Mutating a nanobody against a methylated-DNA-[protein]-cysteine S-methyltransferase DNA binding domain

The target is a methylated-DNA-[protein]-cysteine S-methyltransferase DNA binding domain-containing protein from Alphaproteobacteria.

Target sequence: MTISDNEWHIRAEMALAVAMKNRTLITYADLAEAAAIPTPHRINKLSGWLESTMDDDHAQSMPLRAAWVISRARGGLPAPGFFIKCKELGLYDGATEGAAATAFHLNLLA

Starting nanobody, numbered sequentially along the chain: QVQLVESGGGSVQAGGSLRLSCAASGYTSSLSTLGWFRQAPGKEREGVAALLTFYGKTYYADSVKGRFTVSLDNAKNTVYLQMNSLKPEDTALYYCAATSYVTLDALIPEKYAYWGQGTQVTVSA

All structures and effects on binding described here are computed predictions, not laboratory measurements.

The first mutant puts arginine in place of both Tyr55 in the binder's CDR2 and Val102 in its CDR3. The complex it forms with the target is predicted to be much looser than with the starting design. Tyr55 lies against target Leu25, Gly76, Thr102 and Leu106 and hydrogen bonds to the Gly76 backbone, while Val102 rests on target Leu25 and pairs with its backbone. The mutant has no reliable pose, but two long, charged side chains plausibly suit these largely nonpolar surroundings poorly. The starting design remains the running best.

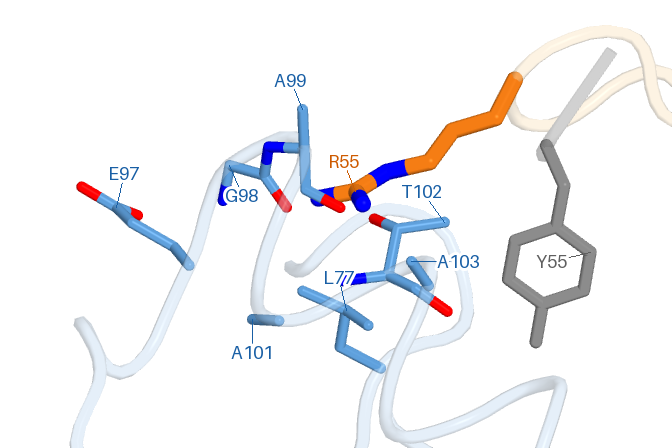
Arginine (orange) in place of Tyr55 (gray), overlaid on the earlier pose, with target residues including Leu77, Glu97 and Thr102 in blue. Dashes in these pictures mark polar contacts in a single prediction; only those that persist from model to model count as bonds in the text.

Tryptophan in place of Ser100 and tyrosine in place of Leu104, both in CDR3, are predicted to strongly disfavor complex formation. Ser100 uses its backbone to hydrogen bond to target Arg72. Leu104 pairs backbones with target Arg23 and nestles against Arg23, Trp68 and Leu109. Both replacements add aromatic bulk that may not fit, though the mutant cannot be placed with enough certainty to tell. Neither is kept.

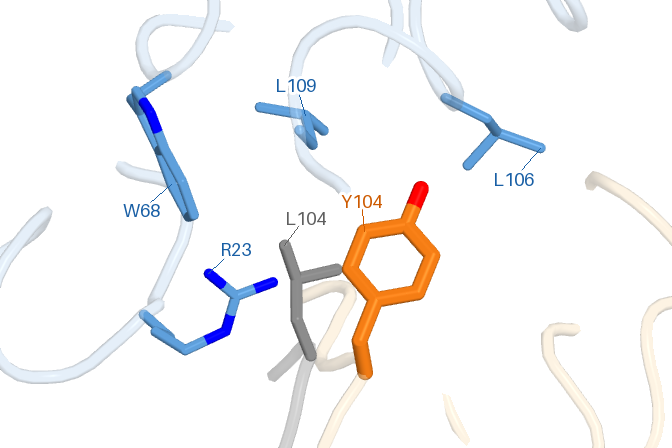
Tyrosine in place of Leu104, with target Arg23, Trp68, Leu106 and Leu109.

Here's what tyrosine in place of Leu104 does to this binder on its own: it sharply lowers predicted affinity. Again no dependable pose emerges, so this mutation is damaging even without the tryptophan at 100. A rigid ring with a polar tip probably cannot settle against target Trp68 and Leu109 as leucine does. Leu104 stays.

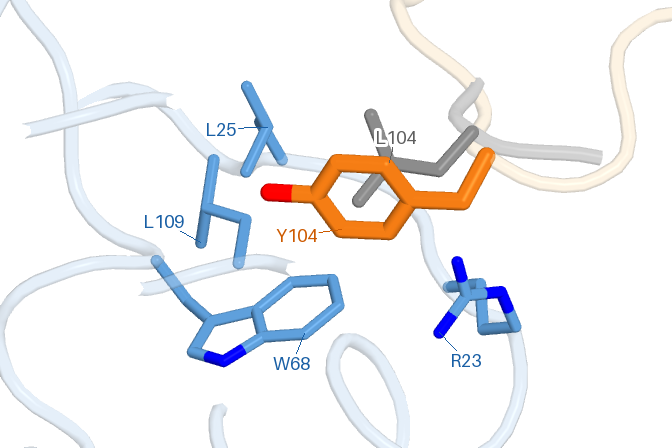
Tyrosine in place of Leu104, overlaid on the earlier pose beside target Arg23, Leu25, Trp68 and Leu109.

The next mutant has glutamine in place of Tyr55 and arginine in place of Lys57 in CDR2, with aspartate in place of Tyr101 and glutamate in place of Lys111 in CDR3. Its complex is expected to be far looser than that of the running best. Besides the broad contacts of Tyr55, it puts at risk the packing of Tyr101 against target Thr24 and the hydrogen bond from Lys111 to the target Asn22 backbone, which glutamate cannot donate. Lys57 only grazes target Leu106. With no trustworthy pose, the cause stays unassigned, and all four are dropped.

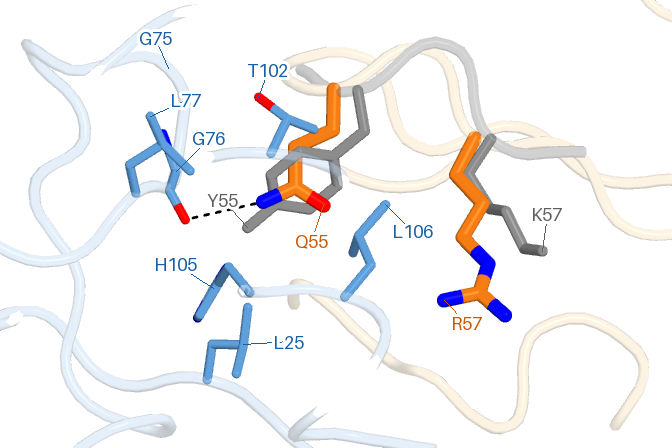
Glutamine in place of Tyr55 and arginine in place of Lys57, near target Leu25, Gly76, Thr102 and Leu106.

Isoleucine in place of Phe54 in CDR2, with leucine in place of Thr103 in CDR3, is computed to weigh heavily against complex formation. Isoleucine covers target Gly75 and Gly76 as phenylalanine does, and leucine, like threonine, only brushes target Arg23 and Thr24. The contacts do not explain the loss, and the pair is set aside.

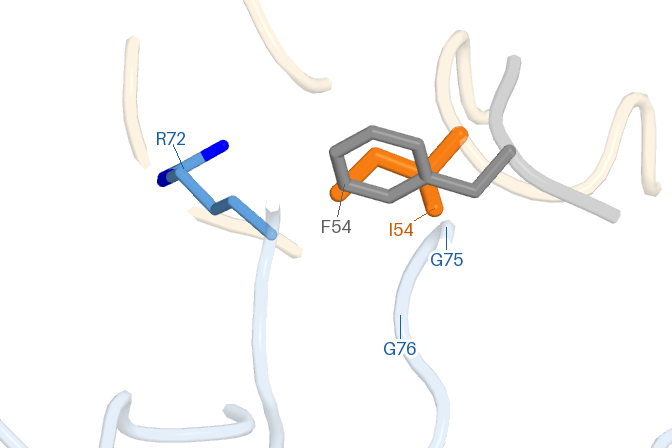
Isoleucine in place of Phe54, with target Arg72, Gly75 and Gly76.

Histidine in place of the binder's Thr103 raises predicted affinity. Where threonine hardly reaches the target, histidine lies against target Thr24 and hydrogen bonds to it. Its ring offers both reach and polar nitrogens, which probably suit a small hydroxyl-bearing partner. This mutant becomes the running best.

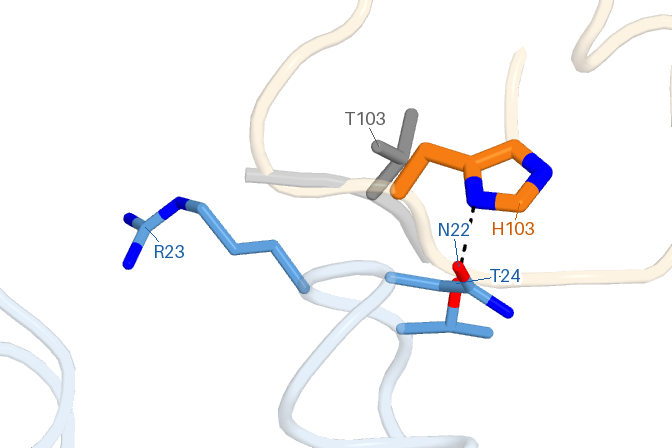
Histidine in place of Thr103, with target Asn22, Arg23 and Thr24.

With tryptophan in place of the binder's Phe54, the modelled complex is much looser than with the running best. Phenylalanine here touches target Arg72, Gly75 and Gly76. Tryptophan keeps these partners and adds target Ile70, but binder Ser32 loses its hydrogen bond to Arg72. The larger ring may disturb the fit around this target loop at a cost the added contact cannot repay. It is not kept.

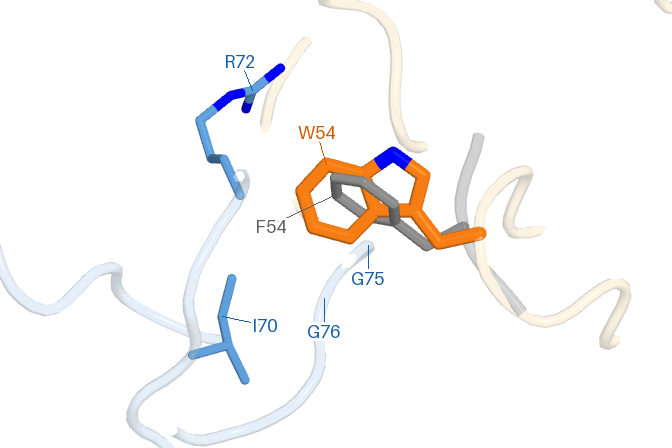
Tryptophan in place of Phe54, with target Ile70, Arg72, Gly75 and Gly76.

A mutant spanning all three CDRs has tyrosine in place of Ser32, leucine in place of Phe54, glutamine in place of Tyr55 and methionine in place of Leu104. Together they are predicted to favor complex formation. In CDR1, Tyr32 trades serine's hydrogen bond to target Arg72 for packing against it. Leu54 keeps phenylalanine's partners. Gln55 retains only target Leu106, which binder Lys57 now also leans on. Met104 preserves the backbone bond and packing of leucine and extends to target Leu25, perhaps because its flexible chain adapts to the hydrophobic patch. No single mutation can take the credit, and all four join His103 in the running best.

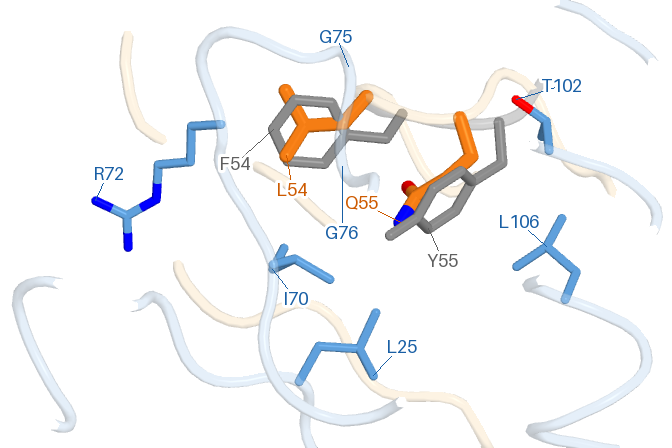
Glutamine in place of Tyr55 and leucine in place of Phe54, near target Arg72, Gly75, Gly76 and Leu106.

Here's what tyrosine in place of Asp105 in CDR3 does: it greatly lowers expected affinity. Aspartate sits against target Arg23 and forms a salt bridge with it. The mutant finds no convincing pose, and losing the negative charge, gaining a bulky ring or both could be responsible. Asp105 stays.

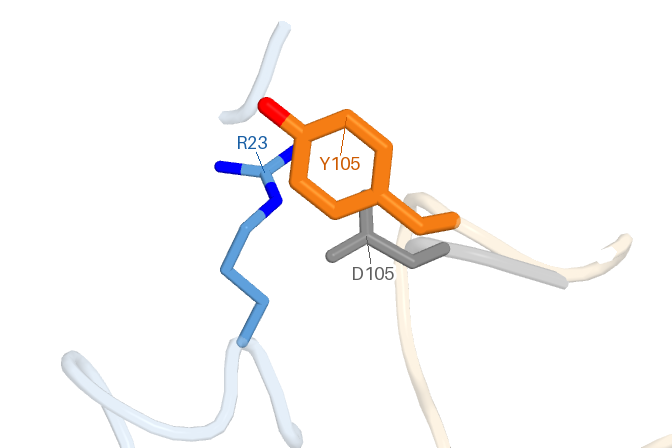
Tyrosine in place of Asp105, overlaid on the earlier pose beside target Arg23.

The binder next takes alanine in place of Leu54, arginine in place of Gln55, histidine in place of Val102 and threonine in place of Lys111. The predicted complex is far looser than with the running best. Its geometry is uncertain, so only the old contacts offer clues. Alanine would cover less of the target loop from Arg72 to Gly76, arginine and histidine would bring polar groups to target Leu106 and Leu25, and threonine may be too short to reach target Asn22. None is carried forward.

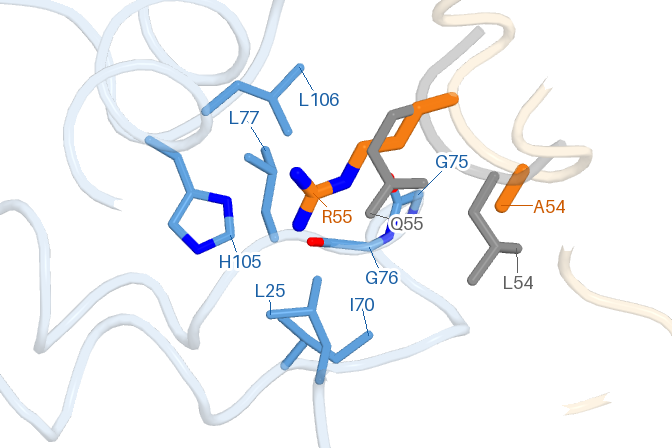
Arginine in place of Gln55 and alanine in place of Leu54, overlaid on the earlier pose near target Leu25, Gly75, Gly76 and Leu106.

Methionine in place of Leu54 and asparagine in place of Gln55, neighbors in CDR2, are expected to strongly disfavor complex formation. Although both changes are conservative, the binder no longer docks reliably. The shorter amide may fall short of target Leu106, or methionine may fit target Gly75 and Gly76 less well than leucine. The running best is unchanged.

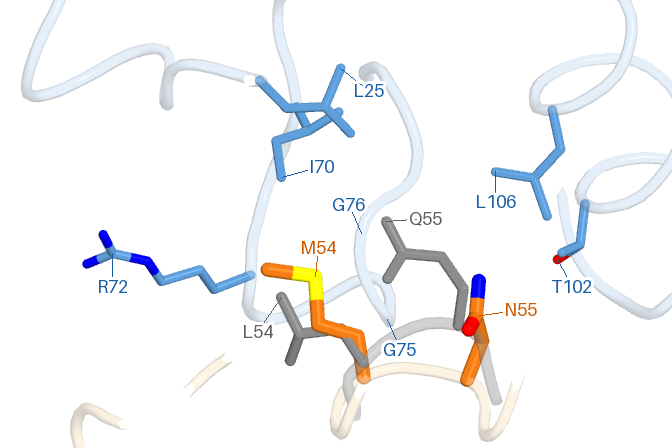
Methionine in place of Leu54 and asparagine in place of Gln55, overlaid on the earlier pose near target Arg72, Gly75, Gly76 and Leu106.

Tryptophan in place of Tyr32, together with threonine in place of His103, raises the binder's predicted affinity. Trp32 keeps the contact with target Arg72 and also reaches target Thr27; a broad indole is a good surface for an arginine to lie on. Binder Gln55 now meets target Gly76 and hydrogen bonds to its backbone. The return to Thr103 gives up histidine's hydrogen bond to target Thr24, so that bond is dispensable in this setting. The two effects cannot be separated, and both mutations enter the running best.

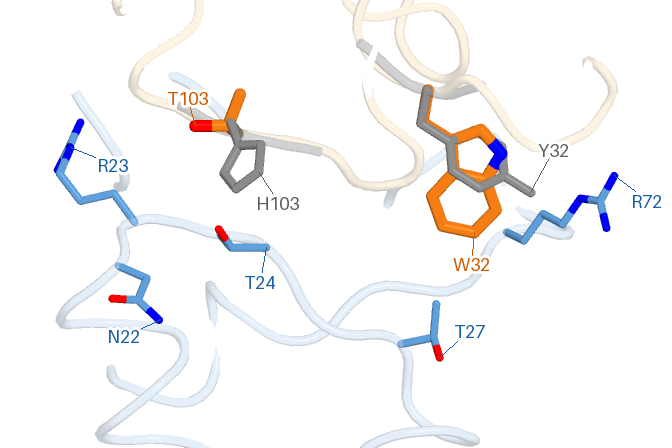
Tryptophan in place of Tyr32 and threonine in place of His103, near target Arg23, Thr24, Thr27 and Arg72.

The complex with a binder bearing glutamine in place of Leu54 and glutamate in place of Asp105 is predicted to be looser than with the running best. Leucine at this stage touches target Arg72 and Gly76, whereas glutamine meets only Gly75. Glutamate stays against target Arg23 but loses the salt bridge, suggesting that geometry matters as well as charge. Binder Trp32 shifts from target Thr27 to Gly75 and Gly76, and binder Gln55 lets go of Gly76. A regained bond from the binder's Ser100 backbone to target Arg72 does not compensate, and the mutant is dropped.

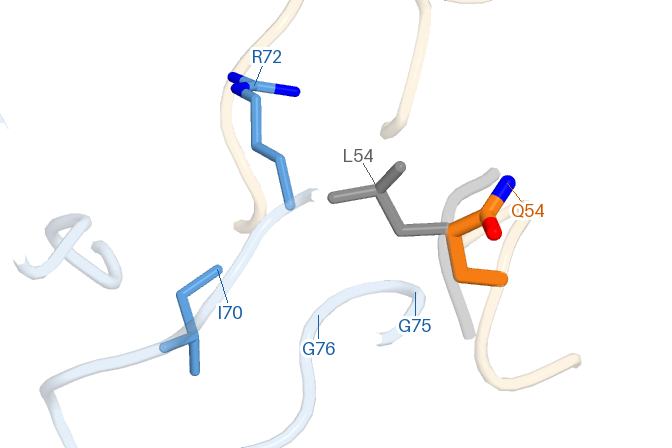
Glutamine in place of Leu54, with target Ile70, Arg72, Gly75 and Gly76.

Arginine in place of each of the binder's Ser29, Trp32 and Lys111, with valine in place of Tyr101, is computed to disfavor complex formation. Arg32 sets a positive charge close to target Arg72, probably turning good packing into repulsion. Arg111 only skims target Asn22, without lysine's hydrogen bond. Val101 still rests on target Thr24, and position 29 has no lasting contact in either form. The changes at 32 and 111 are the likelier causes, though neither is isolated. The running best stands.

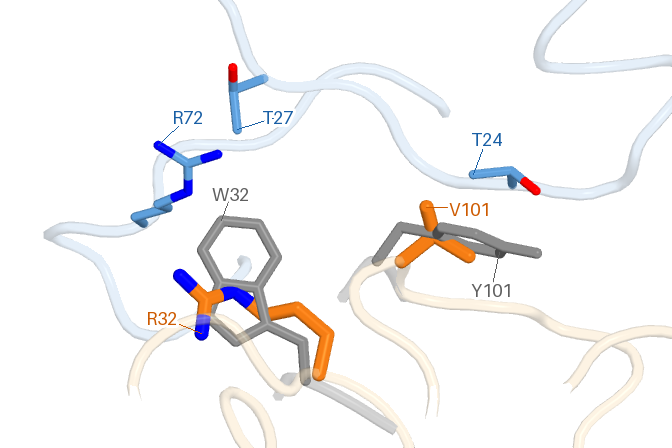
Arginine in place of Trp32 and valine in place of Tyr101, with target Thr24, Thr27 and Arg72.

Here's what proline in place of Leu54 and valine in place of Tyr101 do to this binder: they lower modelled affinity steeply. Valine again holds the contact with target Thr24, but proline exchanges target Arg72 and Gly76 for Gly75 alone. Binder Gln55 no longer packs against target Gly76, nor binder Met104 against target Leu106, although binder Trp32 picks up target Ile70. Proline's constrained backbone may reshape CDR2. Neither mutation is kept.

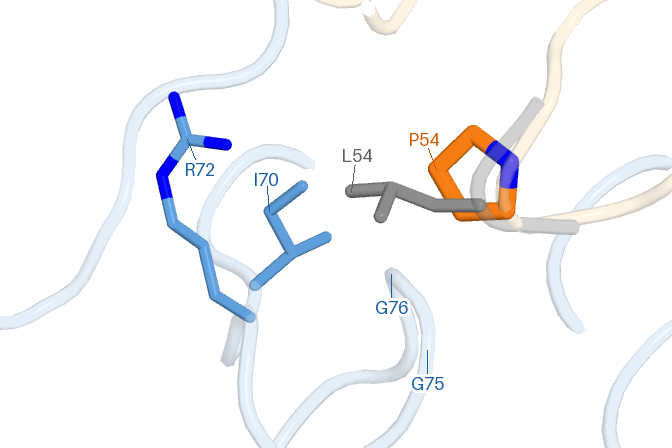
Proline in place of Leu54, with target Ile70, Arg72, Gly75 and Gly76.

Another CDR2 mutant pairs proline in place of Leu54 with tryptophan in place of Tyr59. Its complex is expected to be much looser than that of the running best. Proline again touches only target Gly75, and Trp59 loses tyrosine's marginal contact with target Leu106. Binder Val102 gains target Ile70 while binder Trp32 leaves target Thr27. Two large losses sharing Pro54 cast suspicion on it, although it is never tested alone. This pair is also discarded.

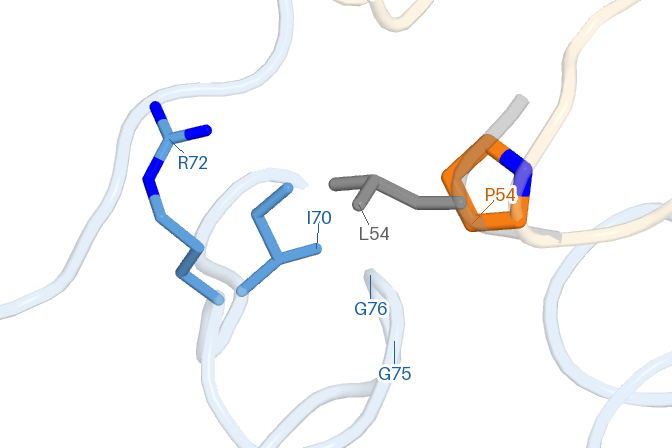
Proline in place of Leu54, beside target Ile70, Arg72, Gly75 and Gly76.

Threonine in place of Tyr101 in CDR3 is predicted to leave complex formation essentially unaffected. Threonine rests on target Thr24 as tyrosine does, and binder Leu54 adds a contact with target Gly75. The aromatic ring seems unnecessary here, which fits with valine keeping the same contact. With no clear gain, the running best retains Tyr101.

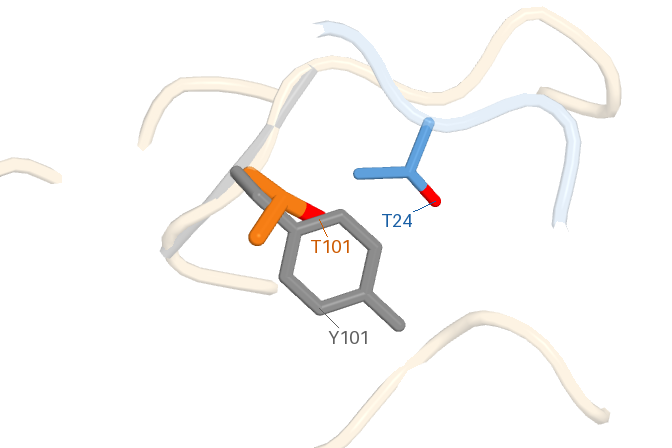
Threonine in place of Tyr101, with target Thr24.

Phenylalanine in place of Leu54, tyrosine in place of Gln55, isoleucine in place of Met104 and serine in place of Asp105 together greatly lower the binder's predicted affinity. Of the restored aromatics, Phe54 reaches only target Gly75, while Tyr55 matches glutamine's contacts. Ile104 keeps the backbone bond to target Arg23 but misses target Leu25 and Leu106, and Ser105 forfeits the salt bridge. Binder Trp32 moves from target Thr27 to Gly75. New hydrogen bonds, from the binder's Ser100 backbone to target Arg72 and from its Thr103 to the target Arg23 backbone, apparently cannot replace the lost packing and charge pairing. All four mutations are dropped.

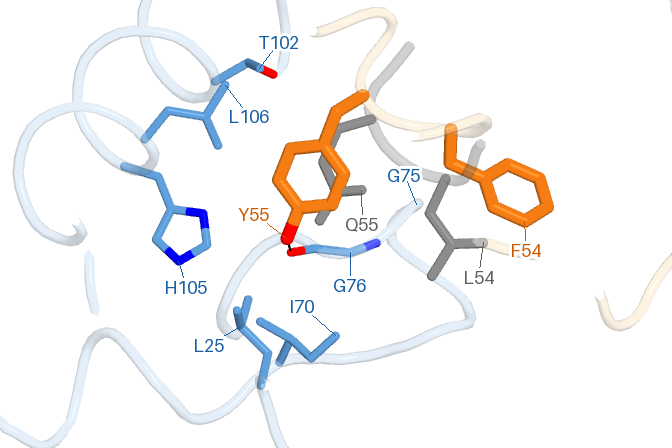
Tyrosine in place of Gln55 and phenylalanine in place of Leu54, near target Leu25, Gly75, Gly76 and Leu106.

With aspartate in place of Ser29 and tryptophan in place of Met104, the binder is predicted to form a far looser complex than the running best does. Ser29 makes no consistent contact, whereas Met104 fits among target Arg23, Leu25, Trp68, Leu106 and Leu109. There is no reliable pose to inspect, but the earlier tyrosine result at 104 suggests that a large ring is again the problem. The mutant is not kept.

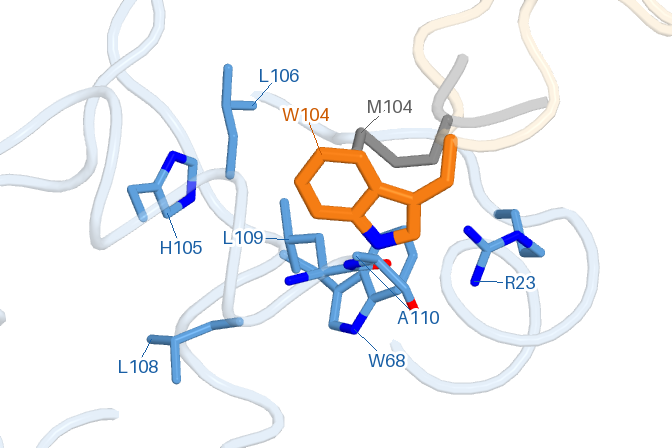
Tryptophan in place of Met104, overlaid on the earlier pose near target Arg23, Trp68, Leu106 and Leu109.

The best design overall carries tryptophan in place of Ser32, leucine in place of Phe54, glutamine in place of Tyr55 and methionine in place of Leu104, with position 103 back at its original threonine. It is predicted to bind far better than the starting nanobody, and its interface is modelled with confidence.

Final sequence: QVQLVESGGGSVQAGGSLRLSCAASGYTSSLWTLGWFRQAPGKEREGVAALLTLQGKTYYADSVKGRFTVSLDNAKNTVYLQMNSLKPEDTALYYCAATSYVTMDALIPEKYAYWGQGTQVTVSA

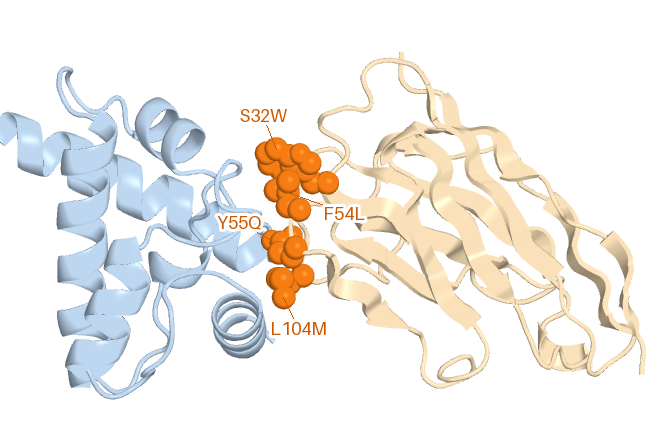
The whole final complex, with the target in pale blue, the binder in pale orange and the side chains that differ from the start as orange spheres.

Against this target, the predictions favor a CDR3 that pairs its backbone with target Leu25 and Arg23 through binder Val102 and Met104. They favor an aliphatic side chain at 104, methionine in the best design, for the patch around target Trp68 and Leu109, and aspartate at 105 for the salt bridge to target Arg23. Binder Lys111 adds a hydrogen bond to the target Asn22 backbone. Position 101 accepts the smaller threonine, and histidine at 103 helps in the starting background without being required later.

Outside CDR3, the favored combinations put a broad aromatic at binder position 32 against target Arg72 and Thr27, leucine at 54 against target Arg72 and Gly76, and glutamine at 55 between target Gly76 and Leu106. The clearest things to avoid in the binder, each tested alone, are tyrosine at 104 or 105 and tryptophan at 54. With less certainty, because they come in combinations, the predictions also argue against tryptophan at 104, proline at 54, arginine at 32, 55 or 102, and glutamate or serine at 105.